Tuning a minibinder against a Lactobacillus sigma factor

A phenylalanine sits on a helix near the start of our target, a Sigma-70 family RNA polymerase sigma factor from Lactobacillus. Facing it is a 65-residue minibinder with two helices joined by a loop. All structures and binding changes here are computed, not measured.

Target sequence: MEINQQAFLQAWENQKLVRGALKYAHVRQDYTNYEDFLQEGIITYAHMLTQNQTLPREELDRNSFRKIIWRTTDLLRKEQHLCERERELTDLQIVEDNHNWDNYLALEAELPYLSDIEQKLFLKHLIEREPIQQLSRQIGVSRGQLQRIKSQLLNRLQEVLER

Starting binder: DKEIEELEEQLAELLVAYREMMKEVKREGPMTRKQARFLVRLKQRIERAERRIARRRRAEAARQQ

Computed backbone of the complex, before any changes:
């Protein structure tokens, strides 16, 4: 995902749009991670500005507002699960001085390059805390195979965080 | 006020870091998501430092009344 410099500056200067989307998604300014959601929202807006330069600005802003709400709501849900799954993720040896949030976002950027099974394992098992047994039944893959894929996935994710 | 001077020194360092990163991004073309996040964090720190300096200067002016 690439962001041009002009779009970045435009998104920063119009962060009122992003703050409004956060409010609509019920992210209060006194929320512990407010600044992280604001950062992600500004980046999302900048990406929308980069990718949609031919749209009328009013339409682009409406689409961006909706996109940021969706992204924020999804991240709020995943943030709750990341806090609950922190112990299981410690085996990844995440060595960021920043919050686990930065590590999640780096891993999320890797998702499009993962297999369908790996994506489901990451999102449903590691983030959403679905038991392996339940996921095994949903996708028709044995528990043993999922455990092997999980081990390989965790090694790959560790390599991504180390890059 | 010694605290104001310390904050202004920190602000100057942040502004230098921001300027240098923007020069690098301009030279390399489109920025990555990681670079954009770093720049947003820098701008937020700059804005916060500016607000703290303004607040302390208002408080100092009020004391001299």
């Amino acid at each position: 995902m690439e962001i041009n410099q002009q779009a970045f500056l435009q998104a920063w200067e119009n962060q009122k749009l992003v703050r409004g989307a956060l409010k609509y998604a019920h992210v209060r300014q006194d929320y512990t991670n407010y600044e992280d959601f604001l950062q992600e929202g500004i980046i999302t807006y900048a990406h929308m500005l980069t990718q949609n330069q031919t749209l009328p600005r009013e339409e682009l802003d409406r689409n961006s507002f909706r996109k940021i709400i969706w992204r924020t709501t999804d991240l709020l849900r995943k943030e709750q699960h990341l806090c609950e799954r922190e112990r299981e993720l410690t085996d990844l040896q995440i060595v960021e001085d920043n919050h686990n949030w930065d590590n999640y976002l780096a891993l999320e950027a890797e998702l499009p390059y993962l297999s369908d099974i790996e994506q489901k394992l990451f999102l449903k098992h590691l983030i959403e805390r679905e038991p392996i047994q339940q996921l095994s039944r949903q996708i028709g893959v044995s528990r043993g195979q999922l455990q092997r894929i999980k081990s390989q996935l965790l090694n790959r994710l560790q390599e991504v965080l180390e890059r | 006020d010694k605290e104001i001077e310390e904050l202004e020194e920190q602000l100057a360092e942040l502004l230098v870091a921001y300027r240098e990163m923007m020069k690098e991004v301009k030279r390399e073309g489109p920025m990555t998501r990681k670079q954009a996040r770093f720049l947003v964090r820098l701008k937020q720190r700059i804005e916060r430092a500016e607000r703290r300096i303004a607040r302390r200067r208002r408080a100092e002016a009020a004391r001299q009344q």

That phenylalanine is target Phe8, and binder Met31, Ala36, Leu39, Val40 and Lys43 lie against it. Each candidate mutates the current lead, initially the starting binder, and replaces it only by outperforming it.

Problem: Is Glu13Arg a predicted improvement over the current lead?

Solution: No, it is on par. This first-helix position makes no steady target contact with either charge. The pose shifts, and binder Arg37 and Arg41 lose target Leu105 and Asp102 respectively, at no apparent cost.

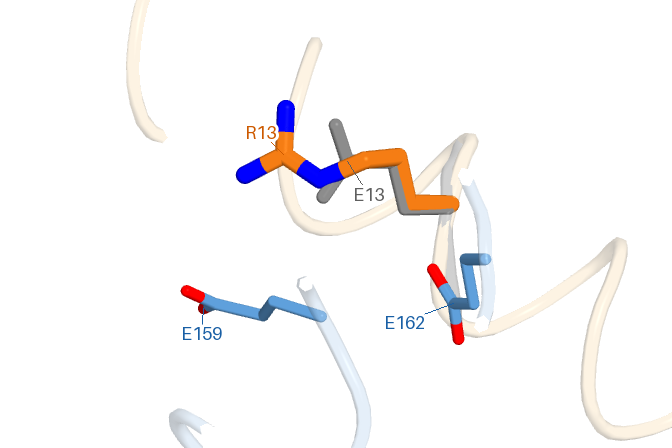
Glu13Arg with target Glu159 and Glu162, the old binder overlaid on the new pose; old side chains are gray, new ones orange and target residues blue. Dashes in these pictures mark polar contacts in a single prediction; a bond that most other predictions lack is treated as absent in the text.

Problem: True or false: Met31Leu would boost predicted affinity.

Solution: False; it goes down. In the loop, Met31 packs against target Ile3, Gln5 and Phe8 and forms a backbone hydrogen bond with Ile3. The leucine variant cannot be placed reliably, perhaps because a branched side chain fits less well than flexible methionine.

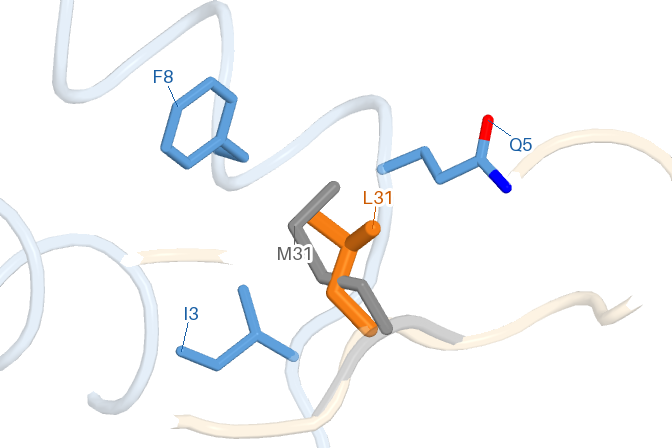
Met31Leu with target Ile3, Gln5 and Phe8.

Problem: Should I prioritize Lys26Arg + Arg33Met?

Solution: No; predicted binding falls. Position 26, in the first helix, only grazes target Gln5 either way. In the second helix, Met33 keeps arginine's packing against target Met1 and Ile43 and adds Ile3. It escapes the like charge of target Arg71 but gives up a salt bridge to Glu40, possibly a poor trade.

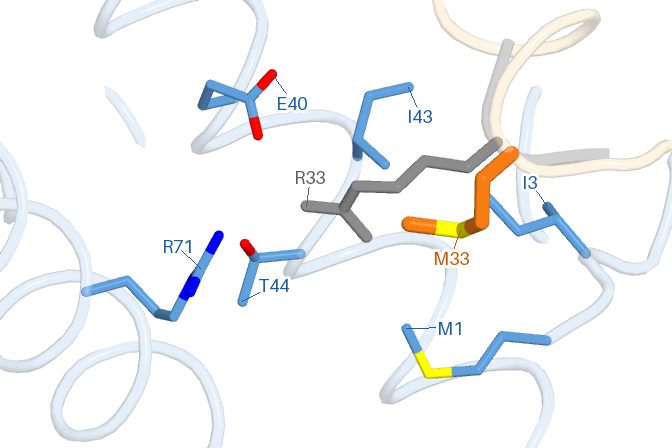
Arg33Met with target Met1, Ile3, Glu40, Ile43 and Arg71.

Problem: Does Met22Val + Arg33Val improve modelled binding?

Solution: No, it is a large step backward, with no dependable pose. Short valines may fail to reach target Gln5 from the first helix and Met1 and Ile43 from the second. Either mutation could be responsible.

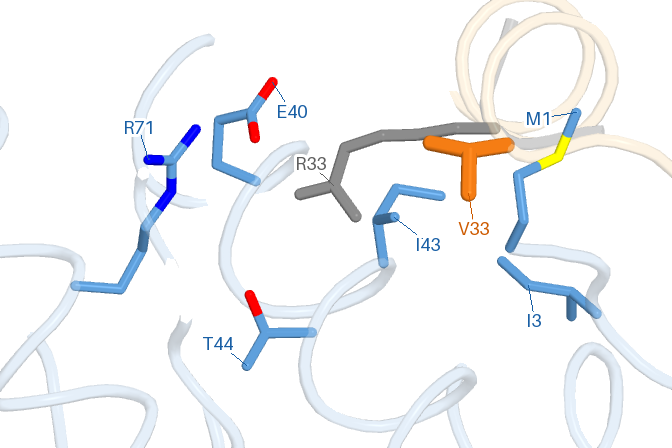
Arg33Val with target Met1, Glu40 and Ile43.

Problem: True or false: Arg33Gln + Leu39His + Gln44Arg would raise predicted affinity.

Solution: False; it drops sharply, and the binding mode becomes uncertain. These second-helix mutations remove the charge paired with target Glu40, put a polar ring where leucine met Phe8, and replace a glutamine hydrogen-bonded to target Glu35 and Gln39. Their effects cannot be separated.

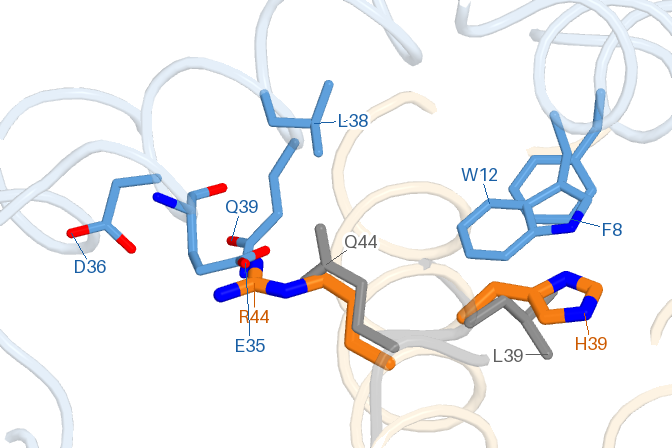
Gln44Arg and Leu39His, overlaid on the earlier pose, with target Phe8, Trp12, Glu35 and Gln39.

Problem: Does Lys26Arg + Val40Ala + Glu47Lys deserve priority?

Solution: No; modelled binding falls. Arg26 again just brushes target Gln5. In the second helix, Ala40 keeps target Phe8 and Gln39 but loses Ile42, while Lys47 trades a faint touch on target Trp12 for a position near Arg19. Repulsion there may contribute, but no mutation is isolated.

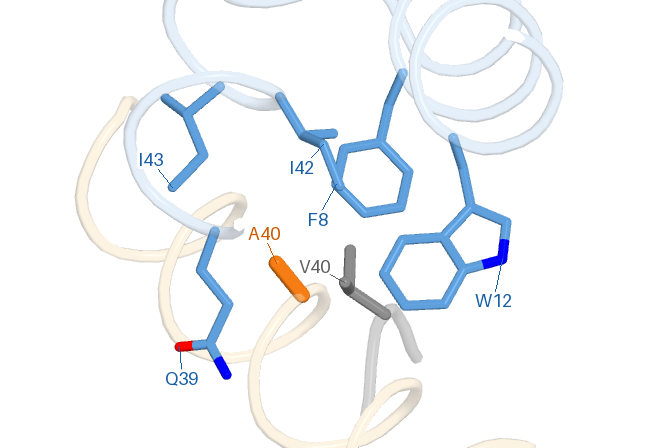
Val40Ala with target Phe8, Gln39 and Ile42.

Problem: Is Lys26Glu + Phe38Tyr predicted to beat the current lead?

Solution: Yes, and it becomes the current lead. Position 26 still only skims target Gln5, and position 38, in the second helix, has no steady contact before or after. The links to target Leu105 and Asp102 disappear. The contacts do not explain this gain.

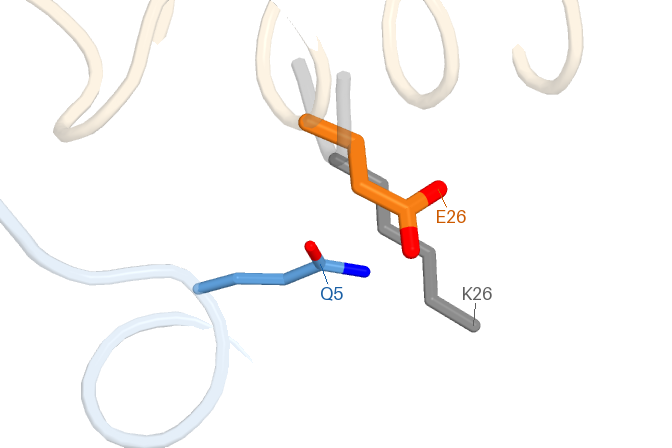
Lys26Glu with target Gln5.

Problem: True or false: Lys43Trp would strengthen predicted binding.

Solution: False; it weakens greatly, leaving no credible pose. From the second helix, lysine's slender chain lies against target Phe8 and Trp12. A broad, rigid indole probably cannot fit the same space.

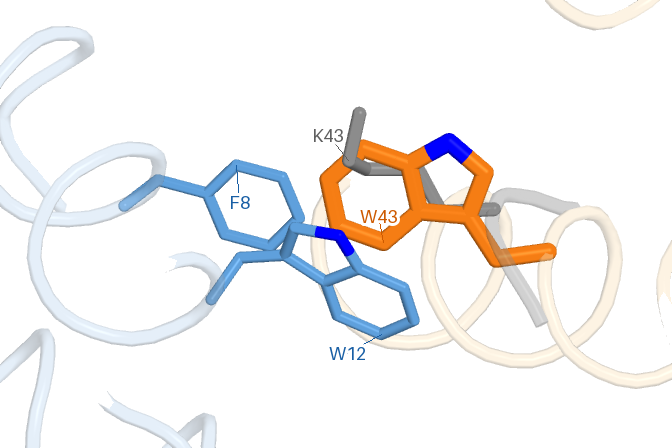
Lys43Trp with target Phe8 and Trp12.

Problem: Should I favor making Pro30Ser + Gln44His + Glu47Pro?

Solution: No; computed binding falls. In the loop, Ser30 adds a hydrogen bond to target Glu2. His44 keeps target Trp12 and gains Leu38 but loses the hydrogen bond to Gln39. Pro47 has no steady contact and may disturb the second helix.

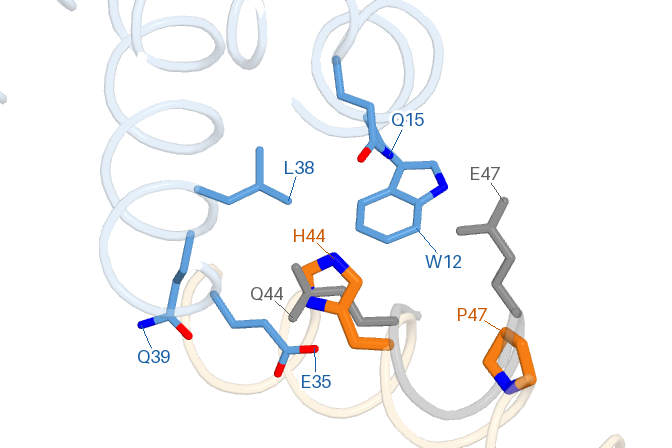
Gln44His and Glu47Pro with target Trp12, Leu38 and Gln39.

Problem: Is Pro30Ala a predicted improvement?

Solution: Yes, and it is carried forward. Alanine rests against target Glu2 just as proline did, so contacts offer no explanation. Removing proline's ring may let the loop settle better, a benefit that other mutations could have masked in the serine candidate.

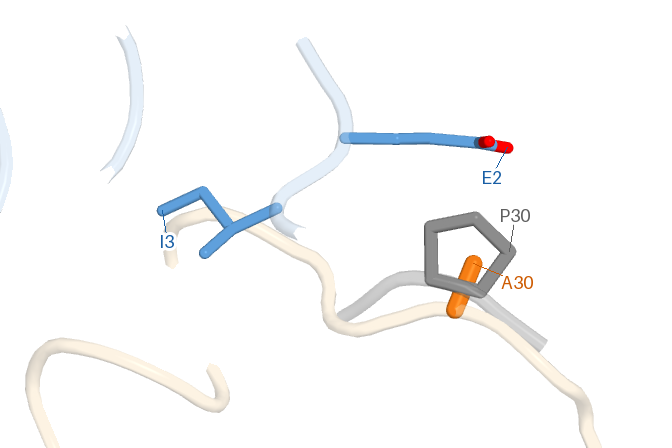
Pro30Ala with target Glu2 and Ile3.

Problem: True or false: Glu26Lys + Ala36Glu + Arg37Ile would boost modelled affinity.

Solution: False; it falls steeply, and no pose is trustworthy. Besides undoing the earlier change at position 26, this candidate puts a charge where a small methyl group met target Phe8. It also removes the arginine that, in the current lead, pairs with target Glu40 and lies against Ile43. Either second-helix change could be costly.

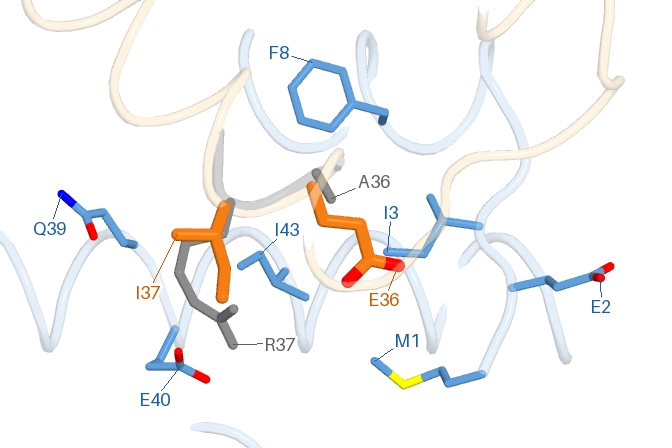
Ala36Glu and Arg37Ile, overlaid on the earlier pose, with target Phe8, Glu40 and Ile43.

Problem: Should I prioritize Val40Ser?

Solution: No; predicted binding falls a long way. Serine keeps target Phe8 and Gln39 but loses Ile42, and new contacts elsewhere with target Ile43 and Trp12 do not compensate. A likely cause is a hydroxyl in largely nonpolar surroundings, where shedding water is expensive.

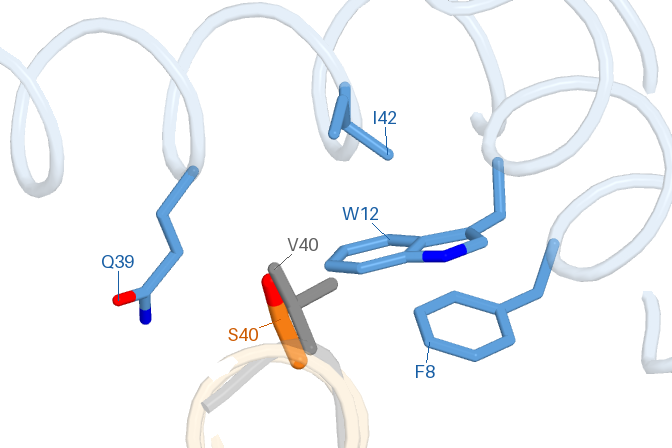
Val40Ser with target Phe8, Gln39 and Ile42.

Problem: Does Met31Ser + Arg33Tyr + Glu47Val improve computed binding?

Solution: No, it is far worse, and its placement is unresolved. Serine offers little to pack against target Ile3 and Phe8, and tyrosine cannot form a salt bridge with Glu40. Both seem likelier causes than replacing Glu47, which hardly reached target Trp12.

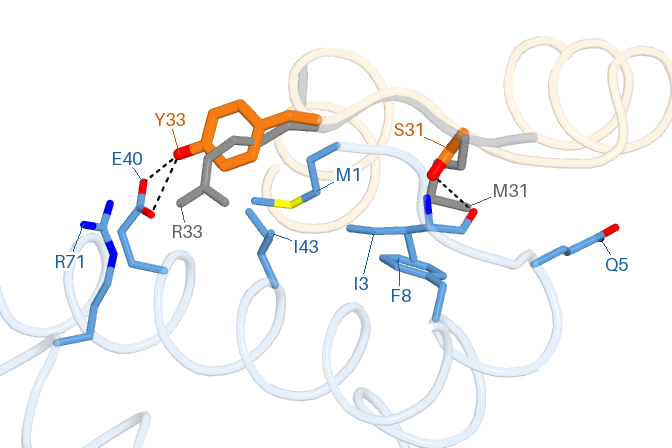
Arg33Tyr and Met31Ser with target Ile3, Phe8 and Glu40.

Problem: True or false: Tyr18Phe + Val40Phe + Glu47Lys would lift predicted affinity.

Solution: False; it stays about level. Position 18, in the first helix, remains marginal. Phe40 leaves target Phe8 and spreads across Trp12, Glu35, Leu38, Gln39 and Ile42. Meanwhile, binder Gln44 loses its hydrogen bond to target Gln39, and Lys47 again approaches target Arg19. Gains and losses may cancel.

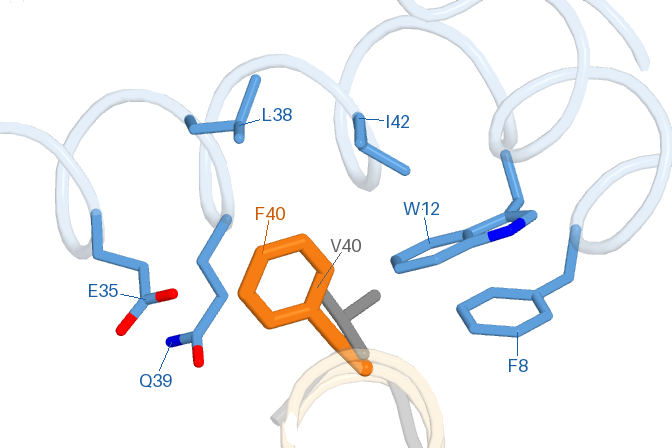
Val40Phe with target Trp12, Glu35, Leu38, Gln39 and Ile42.

Problem: Is Glu26Trp + Leu39Ile + Gln44Lys worth prioritizing?

Solution: No; modelled binding drops heavily, with no convincing pose. Tryptophan adds bulk at the interface's edge, isoleucine reshapes the contact with target Phe8, and lysine replaces the amide bonded to target Glu35 and Gln39. The blame cannot be assigned.

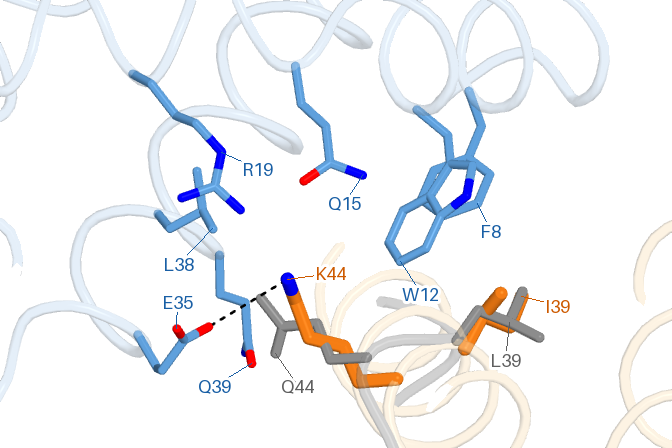
Gln44Lys and Leu39Ile with target Phe8, Trp12, Glu35 and Gln39.

Problem: Is Arg52Glu predicted to outdo the current lead?

Solution: No, it is on par. Neither side chain steadily touches the target from this far along the second helix, which probably explains the indifference to charge.

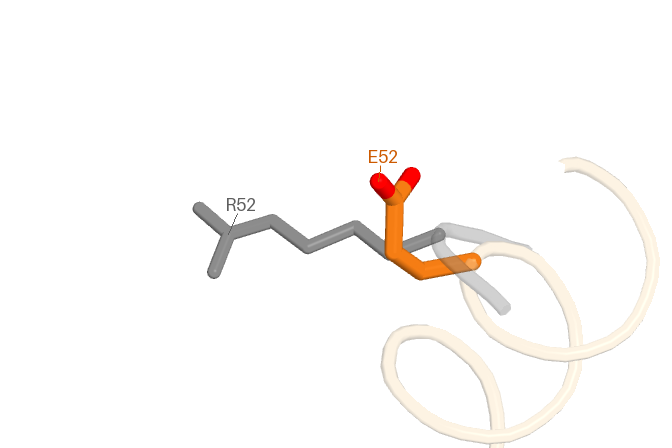
Arg52Glu, with no target residue close enough to draw.

Problem: True or false: Ala30Gly + Val40Ala + Arg48Asp would boost predicted affinity.

Solution: True, and this becomes the current lead. Gly30 leaves target Glu2 and brushes Ile3 and Asn4. Ala40 again loses target Ile42, and Asp48, in the second helix, sits near the like charge of target Glu35. However, binder Ala36 gains target Ile43, and binder Glu47 hydrogen-bonds to target Trp12. Val40Ser made those gains too, so they cannot be the whole explanation, and no single mutation earns the credit.

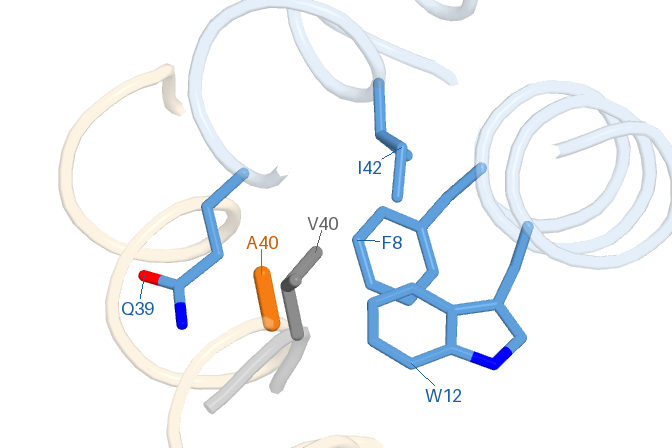
Val40Ala with target Phe8, Trp12, Gln39 and Ile42.

Problem: Should I prioritize Arg33Ala + Arg37Lys + Leu39Met?

Solution: No; predicted binding falls. Lys37 preserves the salt bridge to target Glu40 and the packing against Ile43, and Met39 still meets target Phe8. Ala33 loses target Ile43 and only grazes Met1 and Ile3, making it the likeliest, though unproven, cause.

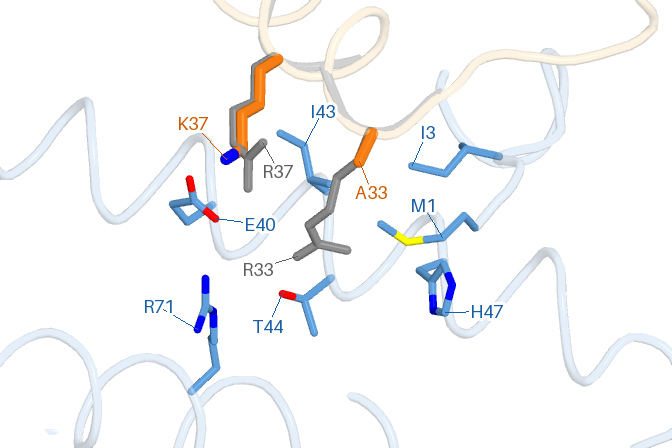
Arg33Ala and Arg37Lys with target Met1, Ile3, Glu40 and Ile43.

The best design carries Lys26Glu + Pro30Gly + Phe38Tyr + Val40Ala + Arg48Asp. Its interface is confidently modelled, and its predicted binding is far better than the starting binder's.

Final binder: DKEIEELEEQLAELLVAYREMMKEVEREGGMTRKQARYLARLKQRIEDAERRIARRRRAEAARQQ

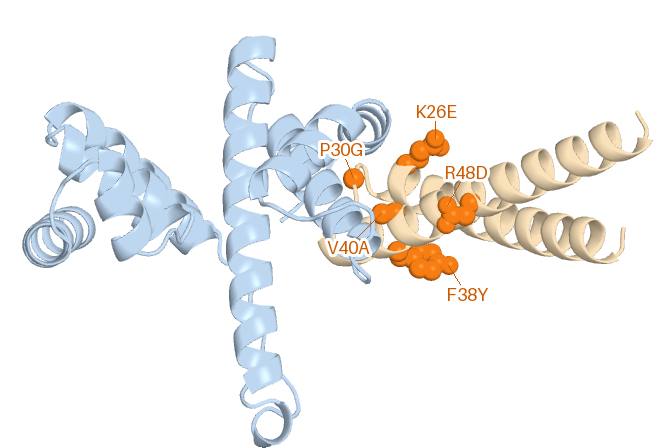
The final complex, with the target pale blue, the binder pale orange and side chains that differ from the start as orange spheres.

The predictions favor nonpolar packing around target Phe8, supplied by binder Met31, Ala36, Leu39 and position 40. Methionine is preferred to leucine at 31, where the backbone bonds to target Ile3. At 40, alanine, valine and phenylalanine all appear in competitive designs, whereas serine is strongly disfavored. The loop seems to suit small, flexible residues at 30.

Around this core, the predictions favor slender Lys43 and hydrogen-bonding Glu47 against target Trp12, a positive side chain at 37 for target Glu40, and Met22 against target Gln5 and Leu9. Keep binder Arg33 by target Ile43 and binder Gln44 by target Glu35: every candidate replacing either loses ground, though always with other mutations present. Avoid tryptophan at 43, be wary of polar or charged groups against target Phe8, and expect little from reversing the charge at binder positions 13 or 52.